Computed Interface Requirements of a Three-Helix Minibinder on a Bdelloid Lipocalin/Fatty-Acid Binding Domain Protein

Target, a lipocalin/cytosolic fatty-acid binding domain-containing protein from Bdelloidea: MSATSGIEKLQGTWEYVDGERFDDYMKEIGVGFALRQSAKLVKPKLIISQNGDRWGLKSESSLKSASYEFTPGTEFDETRLDGENIKSTIRFENDKWVHTMRDKNGKESTVTRWVDDQGQQQIEMKAGNVTARRWYKRAE
Starting binder, an 80-residue minibinder: DNEDDLEEIIEKLIRAFLKFLEKVPRNFDPDEAIEEFTEFYREAMEEYDVDEETKKILSEFFQELVELIREFYEEKEEKQ

In silico complex, binder last:
Amino acid sequence: MSATSGIEKLQGTWEYVDGERFDDYMKEIGVGFALRQSAKLVKPKLIISQNGDRWGLKSESSLKSASYEFTPGTEFDETRLDGENIKSTIRFENDKWVHTMRDKNGKESTVTRWVDDQGQQQIEMKAGNVTARRWYKRAE
Amino acid sequence: DNEDDLEEIIEKLIRAFLKFLEKVPRNFDPDEAIEEFTEFYREAMEEYDVDEETKKILSEFFQELVELIREFYEEKEEKQ
Repeated sequence: MSATSGIEKLQGTWEYVDGERFDDYMKEIGVGFALRQSAKLVKPKLIISQNGDRWGLKSESSLKSASYEFTPGTEFDETRLDGENIKSTIRFENDKWVHTMRDKNGKESTVTRWVDDQGQQQIEMKAGNVTARRWYKRAE
Repeated sequence: DNEDDLEEIIEKLIRAFLKFLEKVPRNFDPDEAIEEFTEFYREAMEEYDVDEETKKILSEFFQELVELIREFYEEKEEKQ
């Protein structure tokens, strides 16, 4: 029947819809005030792709464009929006993209992405006691 | 009300900042972008009659945005 797994539905181009508590999450992980205010106003476009066992994400916005590639389960170096260097690992669990991050001080955070029943990408962001969400719709 | 003015000025500065970031890839001279952004800041501060505490907050915020313009320009050069 379907040839597409739940995780593979994340592939494609995504347009920003909205979010909740994103400022609280950014503050919890240590992003500075000016950058937090700027990030709240942009509507990034996400492009998720796969080539073999390598996956990639590109985020494009007027504030900043960023991208990374990874093999699920293999730790990689990532530069955060504010320039902080972090250690990232992305695993696929229960049809969800689970992105765990650790900064230089050992503080952990997790970003989880999945496609919901309405076909939107849901993003949950957790750090400390803060839970935030953002969601995207598929670009036409 | 200074709190309402602060929020409004912050949003104006961010929108101008984002617009000037779009110019950096085409203009190769971040100093020109910063100069234009600084003039926009001065005009915005003349438009609002805010107290000294609010001016200090806005001045610090403005300086953070200027630093971000330079950092993003430097990051773009490294990726070319």

Proteins of this family typically carry small hydrophobic molecules inside a barrel-shaped fold. The site considered here lies on the target's surface and combines a helix (Phe33, Ala34, Leu35, Gln37, Ser38, Leu41) with nearby loops (Val42, Ser62, Leu63, Lys64, Asp82). It is largely nonpolar, with polar groups at its edges and a positive charge at Lys64.

The starting binder covers it with two helices. From its first helix, Ile10, Ile14, Phe17, Leu18, Leu21 and Glu22 face the target; from its third, Phe61, Glu64, Leu65, Leu68, Phe72 and Glu75. Structures and outcomes alike are computed, so real binding could turn out differently. Each candidate is compared with the running best, which at first is the starting binder.

1. The first candidate combines F61D/E64M in the third helix. Phe61 lies against target Phe33, Ala34 and Gln37, while the side chain of Glu64 hydrogen-bonds to the backbone of Ala34. Predicted affinity falls sharply, and the model finds no reliable placement for the binder. Asp61 puts a charge where a nonpolar ring sat, a likely problem, though the two swaps cannot be separated. The starting binder remains the running best.

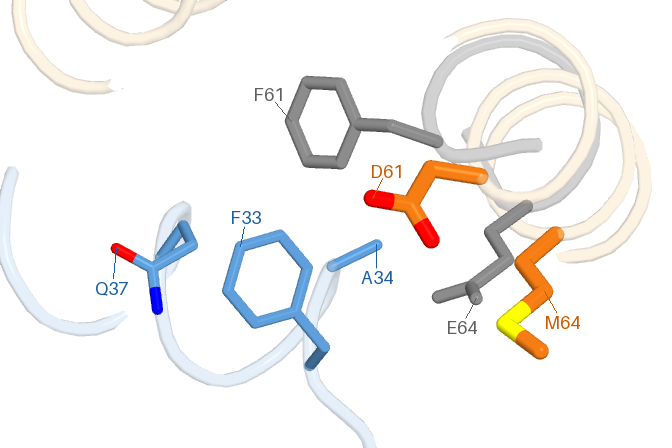
Close-up of F61D/E64M laid onto the earlier pose, with the old side chains in gray, the new ones in orange and target residues Phe33, Ala34 and Gln37 in blue. Dashes in these pictures mark polar contacts in a single prediction; the discussion ignores those that don't recur across predictions.

2. L21S/E64F changes one residue in each helix. Leu21 contacts target Leu63, and Glu64 holds its hydrogen bond to Ala34. The modelled interaction gets much weaker, without a trustworthy bound arrangement. Ser21 is smaller and more polar than leucine, and Phe64 cannot replace the carboxylate's hydrogen bond; either loss could contribute. Neither swap is kept.

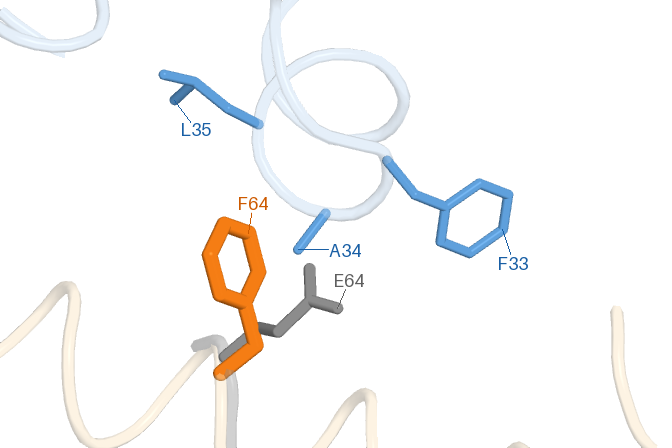
Close-up of E64F laid onto the earlier pose, with target residues Phe33, Ala34 and Leu35.

3. E64V/F72W alters two third-helix positions: Glu64, bonded to the backbone of Ala34, and Phe72, which rests on target Leu63 and Lys64. Predicted affinity is far lower, and the binding pose becomes uncertain. Val64 has no side-chain group for hydrogen bonding, a plausible cost, but the larger Trp72 may also matter. The running best is unchanged.

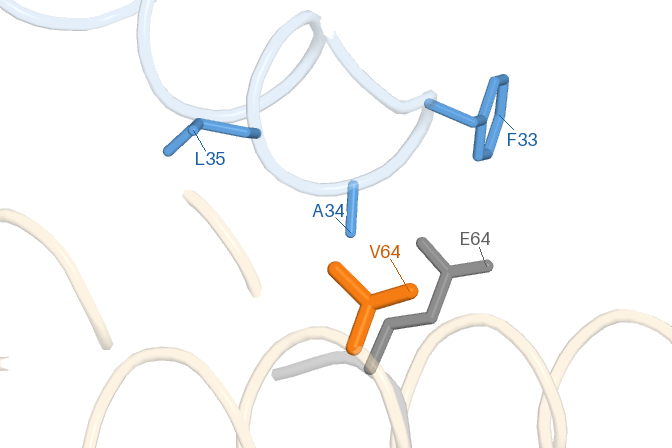
Close-up of E64V laid onto the earlier pose, with target residues Phe33, Ala34 and Leu35.

4. In I14H/E75Q, the first swap replaces an isoleucine touching target Gln37, Ser38 and Leu41; the second replaces a glutamate in a salt bridge with Lys64. The modelled interaction weakens greatly, and no dependable contacts can be read. Gln75 is neutral and cannot form that salt bridge, which may explain part of the loss. Both swaps are dropped.

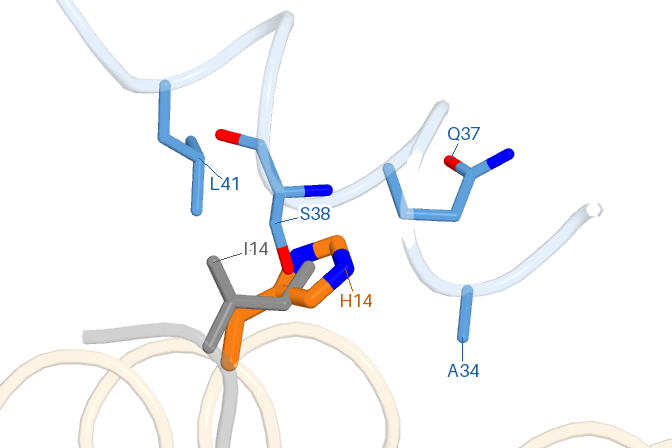
Close-up of I14H, with target residues Ala34, Gln37, Ser38 and Leu41.

5. F17I is a single swap in the first helix, where Phe17 packs against target Leu63. Predicted affinity drops steeply, and the model loses confidence in how the partners meet. Isoleucine is nonpolar too, but it lacks the flat aromatic ring, which probably matters here. Phe17 stays.

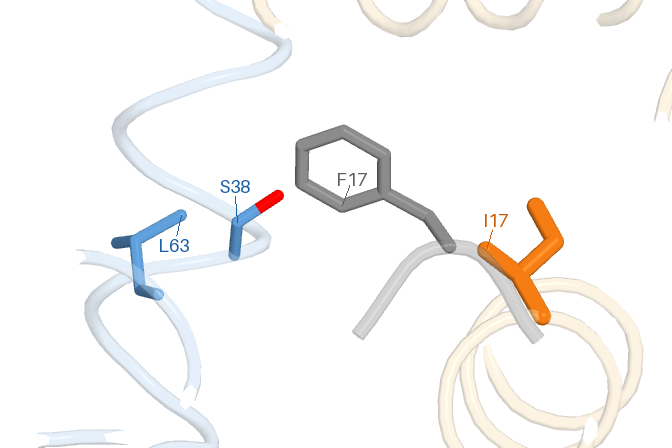
Close-up of F17I laid onto the earlier pose, with target residues Ser38 and Leu63.

6. E11L/E64S pairs a first-helix glutamate that only grazes target Leu41 with the hydrogen-bonding Glu64. The outcome is a much weaker modelled interaction and no settled pose. Ser64 is polar but much shorter than glutamate, so it may not reach the same partner; the share due to Leu11 is unknown. The starting binder still leads.

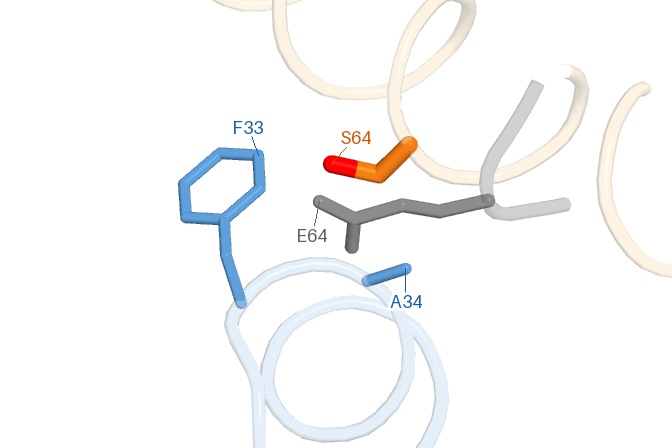
Close-up of E64S, with target residues Phe33 and Ala34.

7. F17Y returns to the Phe17 position beside target Leu63, this time keeping an aromatic ring. Predicted affinity again falls by a large margin, with no bound arrangement the model trusts. The added hydroxyl is polar and may sit poorly in nonpolar surroundings. Phe17 is retained.

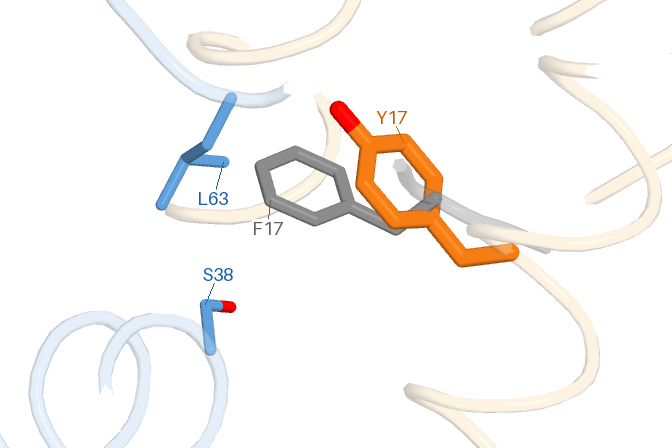
Close-up of F17Y, with target residues Ser38 and Leu63.

8. L68V trims a third-helix leucine that contacts target Leu35. The modelled interaction becomes far weaker, and the interface can no longer be placed with confidence. Valine is nonpolar but smaller, so it probably fills the space less well. Leu68 remains in the running best.

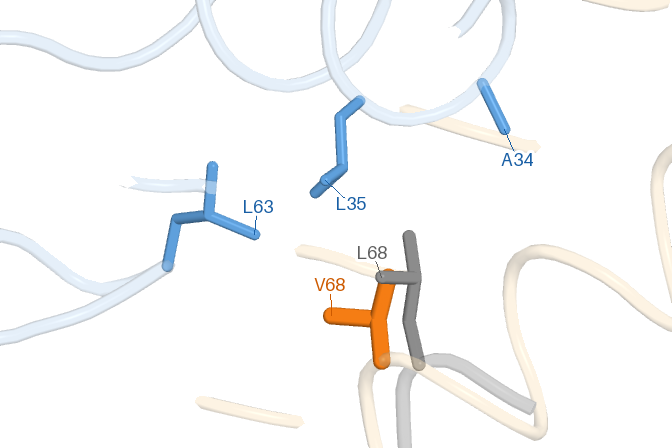
Close-up of L68V, with target residues Ala34, Leu35 and Leu63.

9. E11I, made alone, replaces the glutamate at the margin of target Leu41 with a nonpolar side chain. Predicted affinity is much lower, and the pose is unresolved. The slight original contact does not explain so large a drop. The swap is not carried forward.

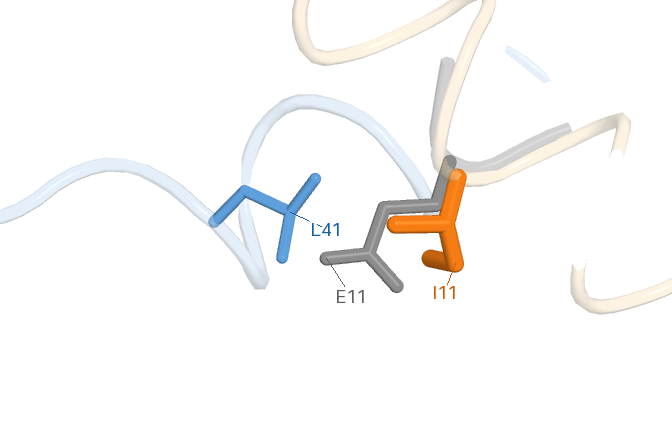
Close-up of E11I laid onto the earlier pose, with target residue Leu41.

10. F61Y preserves the ring at position 61, where phenylalanine meets target Phe33, Ala34 and Gln37. The modelled interaction is greatly weakened, and the new residue's contacts cannot be assigned. Its hydroxyl adds polarity next to Phe33 and Ala34, a likely disadvantage. Phe61 stays in place.

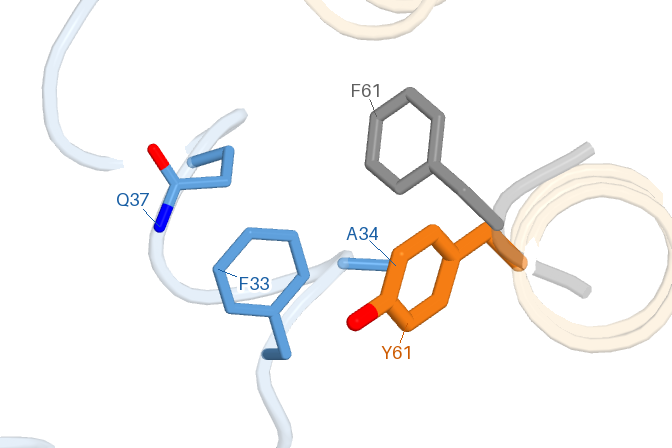
Close-up of F61Y, with target residues Phe33, Ala34 and Gln37.

11. F61L exchanges the same ring, in contact with Phe33, Ala34 and Gln37, for a smaller, branched nonpolar side chain. Predicted affinity rises. Leu61 keeps Phe33 and Ala34 but gives up Gln37, which suggests that compact nonpolar packing suits this spot better than a ring. F61L is carried forward into the new running best.

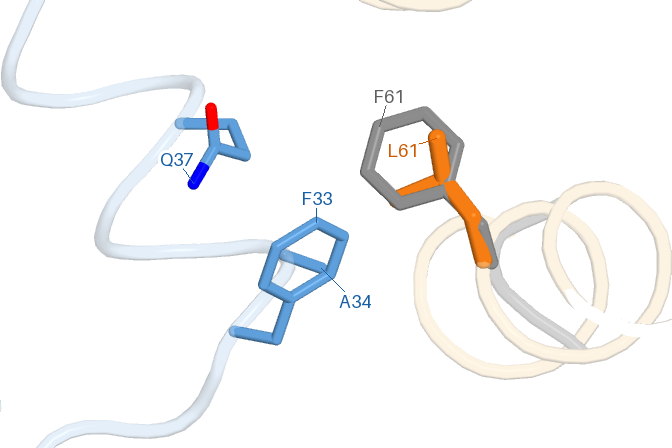
Close-up of F61L, with target residues Phe33, Ala34 and Gln37.

12. L61I/E64F starts from that binder, in which Leu61 touches Phe33 and Ala34 and Glu64 hydrogen-bonds to the backbone of Ala34. Predicted affinity falls heavily, and the model offers no convincing pose. Phe64 lacks the hydrogen-bonding group, a probable cost, while the effect of isoleucine's different branching cannot be isolated. Leu61 and Glu64 are kept.

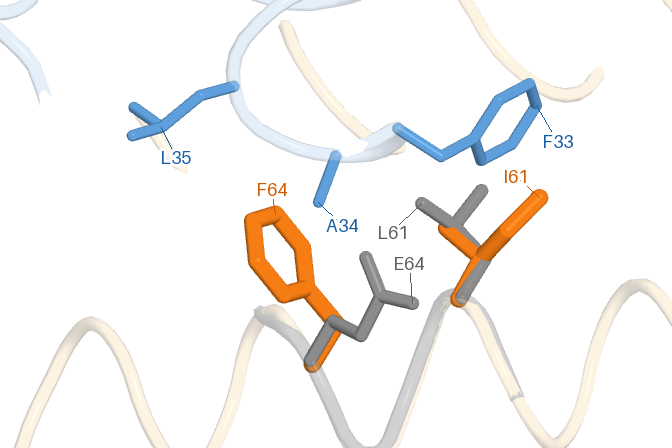
Close-up of L61I/E64F laid onto the earlier pose, with target residues Phe33, Ala34 and Leu35.

13. E22Q/E71M removes two negative charges. In the running best, Glu22 makes only slight contact with target Ser62, and Glu71 has no steady partner. The modelled interaction gets stronger. Gln22 now packs on Ser62, Met71 reaches Asp82, and Leu68 gains Ala34. Losing a negative charge near Asp82 may help, though the swaps' separate effects are unknown. Both join the running best.

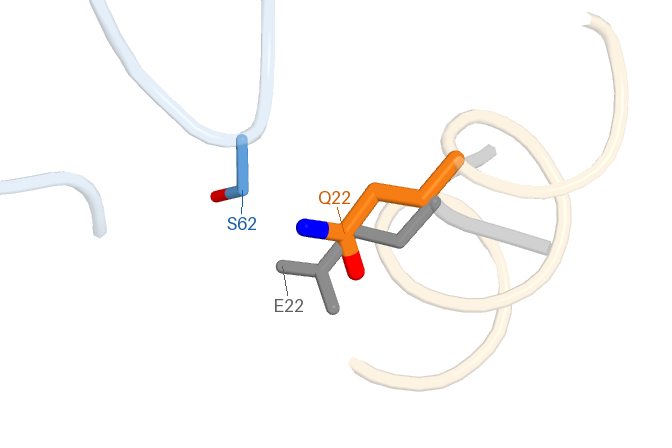
Close-up of E22Q, with target residue Ser62.

14. N27G/L65F combines a loop residue without a steady target contact and a third-helix leucine that packs on target Ala34. Predicted affinity is far lower. Phe65 still meets Ala34, Phe17 gains Ser38, and Gly27 touches nothing steadily. These contacts do not account for the loss; glycine's extra backbone flexibility is one possible factor. Neither swap is retained.

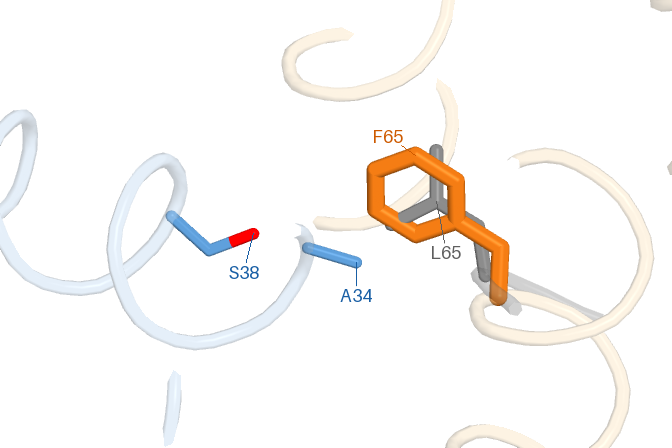
Close-up of L65F, with target residues Ala34 and Ser38.

15. I14L changes only the branching of a nonpolar side chain that rests on target Gln37, Ser38 and Leu41. Predicted affinity falls, though the pose remains readable. Leu14 keeps all three contacts, so the contacts leave the decline unexplained. Ile14 stays.

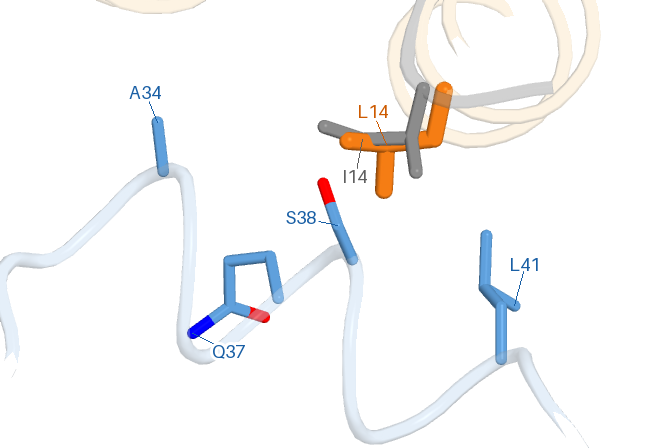
Close-up of I14L, with target residues Ala34, Gln37, Ser38 and Leu41.

16. I14A shortens that same side chain, which contacts Gln37, Ser38 and Leu41. The modelled interaction gets weaker. Ala14 holds only Gln37; Arg15 and Leu18 pick up Leu41 and Phe17 picks up Ser38, but Met71 loses Asp82. Alanine's small size probably leaves the position underfilled. The running best does not change.

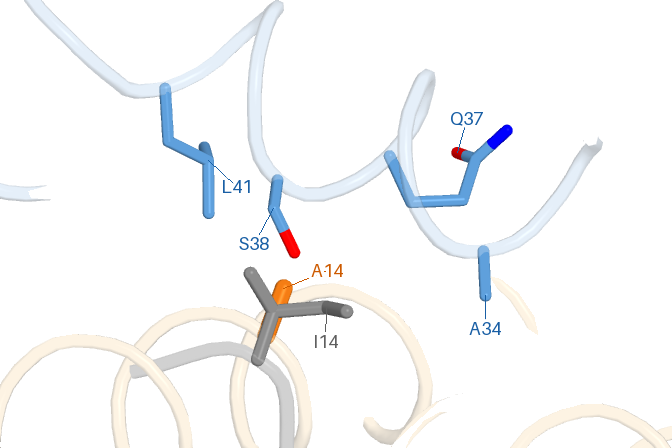
Close-up of I14A, with target residues Ala34, Gln37, Ser38 and Leu41.

17. E64L/M71V affects the glutamate bonded to the backbone of Ala34 and the methionine packed on Asp82. Predicted affinity plunges, and the bound arrangement is no longer dependable. Leu64 cannot supply a side-chain hydrogen bond, a likely contributor, but the shorter Val71 may add to the loss. Both original residues remain.

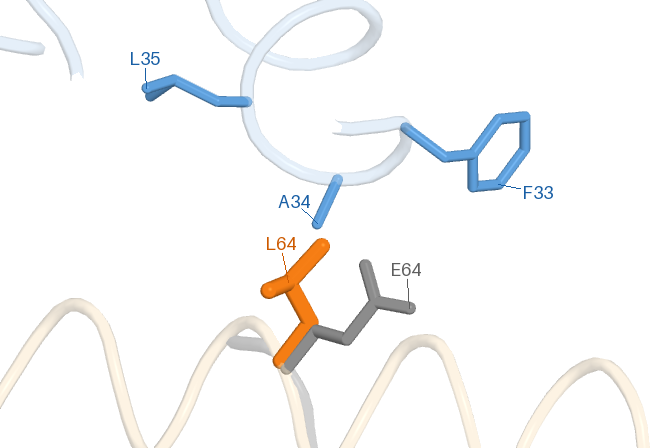
Close-up of E64L laid onto the earlier pose, with target residues Phe33, Ala34 and Leu35.

18. I14T/L65F pairs the residue over Gln37, Ser38 and Leu41 with the leucine on Ala34. Predicted affinity is higher. Thr14 and Phe65 keep those contacts; Ile10 gains Phe33, and Arg15 and Leu18 gain Leu41, while Phe17 loses Leu63. Threonine's hydroxyl may suit polar Gln37 and Ser38, but credit cannot be divided. Both swaps enter the running best.

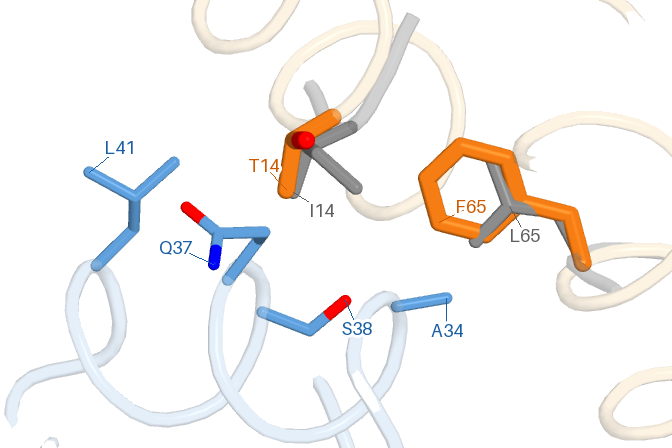
Close-up of I14T/L65F, with target residues Ala34, Gln37, Ser38 and Leu41.

19. R15W/R26I replaces two arginines: Arg15 packs on target Leu41, and the side chain of loop residue Arg26 hydrogen-bonds to the backbone of Ser62 and Leu63. The modelled interaction weakens. Trp15 still covers Leu41, but Ile26 has no steady target contact and cannot form side-chain hydrogen bonds, a probable reason for the decline. Both arginines stay.

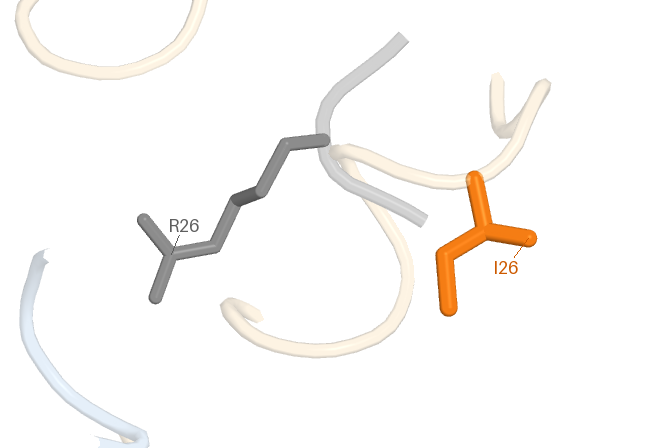
Close-up of R26I, with the old binder laid onto the new pose and no target residue close enough to be drawn.

The overall best is therefore the binder from candidate 18, carrying I14T, E22Q, F61L, L65F and E71M. Its predicted affinity is far higher than that of the starting binder, and its modelled interface is confident.

Final binder: DNEDDLEEIIEKLTRAFLKFLQKVPRNFDPDEAIEEFTEFYREAMEEYDVDEETKKILSELFQEFVELIRMFYEEKEEKQ

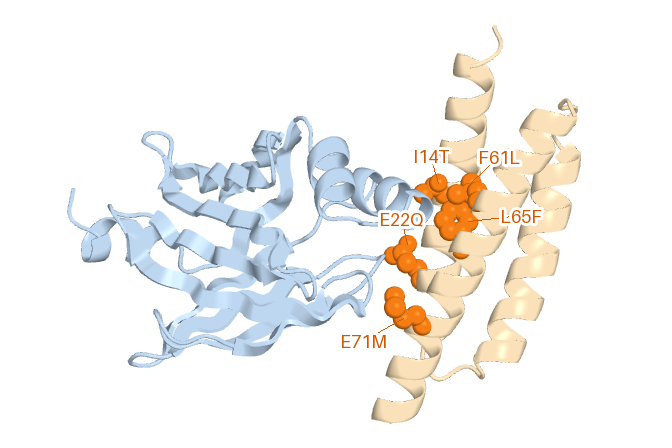
The whole final complex, with the target in pale blue, the binder in pale orange and the side chains that differ from the start as orange spheres.

The predictions favor a binder that lays two helices across this site. Against Phe33 and Ala34, position 61 favors leucine; tyrosine fails alone, and aspartate and isoleucine fail only in combinations. Position 68 favors leucine over the smaller valine near Ala34 and Leu35. Phenylalanine at 65 is compatible with a strong interface, but its own effect is unresolved.

Glutamate at 64 deserves caution: every replacement tried accompanies a large predicted loss, always alongside another swap. Its side-chain hydrogen bonds to the backbone of Phe33 and Ala34 are worth keeping. Glu75, facing Lys64, and Arg26, facing the Ser62–Leu63 backbone, also look valuable, with the same reservation.

Near Gln37, Ser38 and Leu41, threonine at 14 belongs to the best combination, whereas leucine and alanine each lower predicted affinity alone. Phe17 resists both isoleucine and tyrosine, even though its contacts shift in the final model. Glu11 is best left alone, for reasons the contacts do not reveal. At the edges, Gln22 beside Ser62 and Met71 beside Asp82 are favored as a pair. The main things to avoid are added polarity against Phe33 and Ala34, undersized side chains at 14 and 68, and the loss of polar groups that bond to the target's backbone.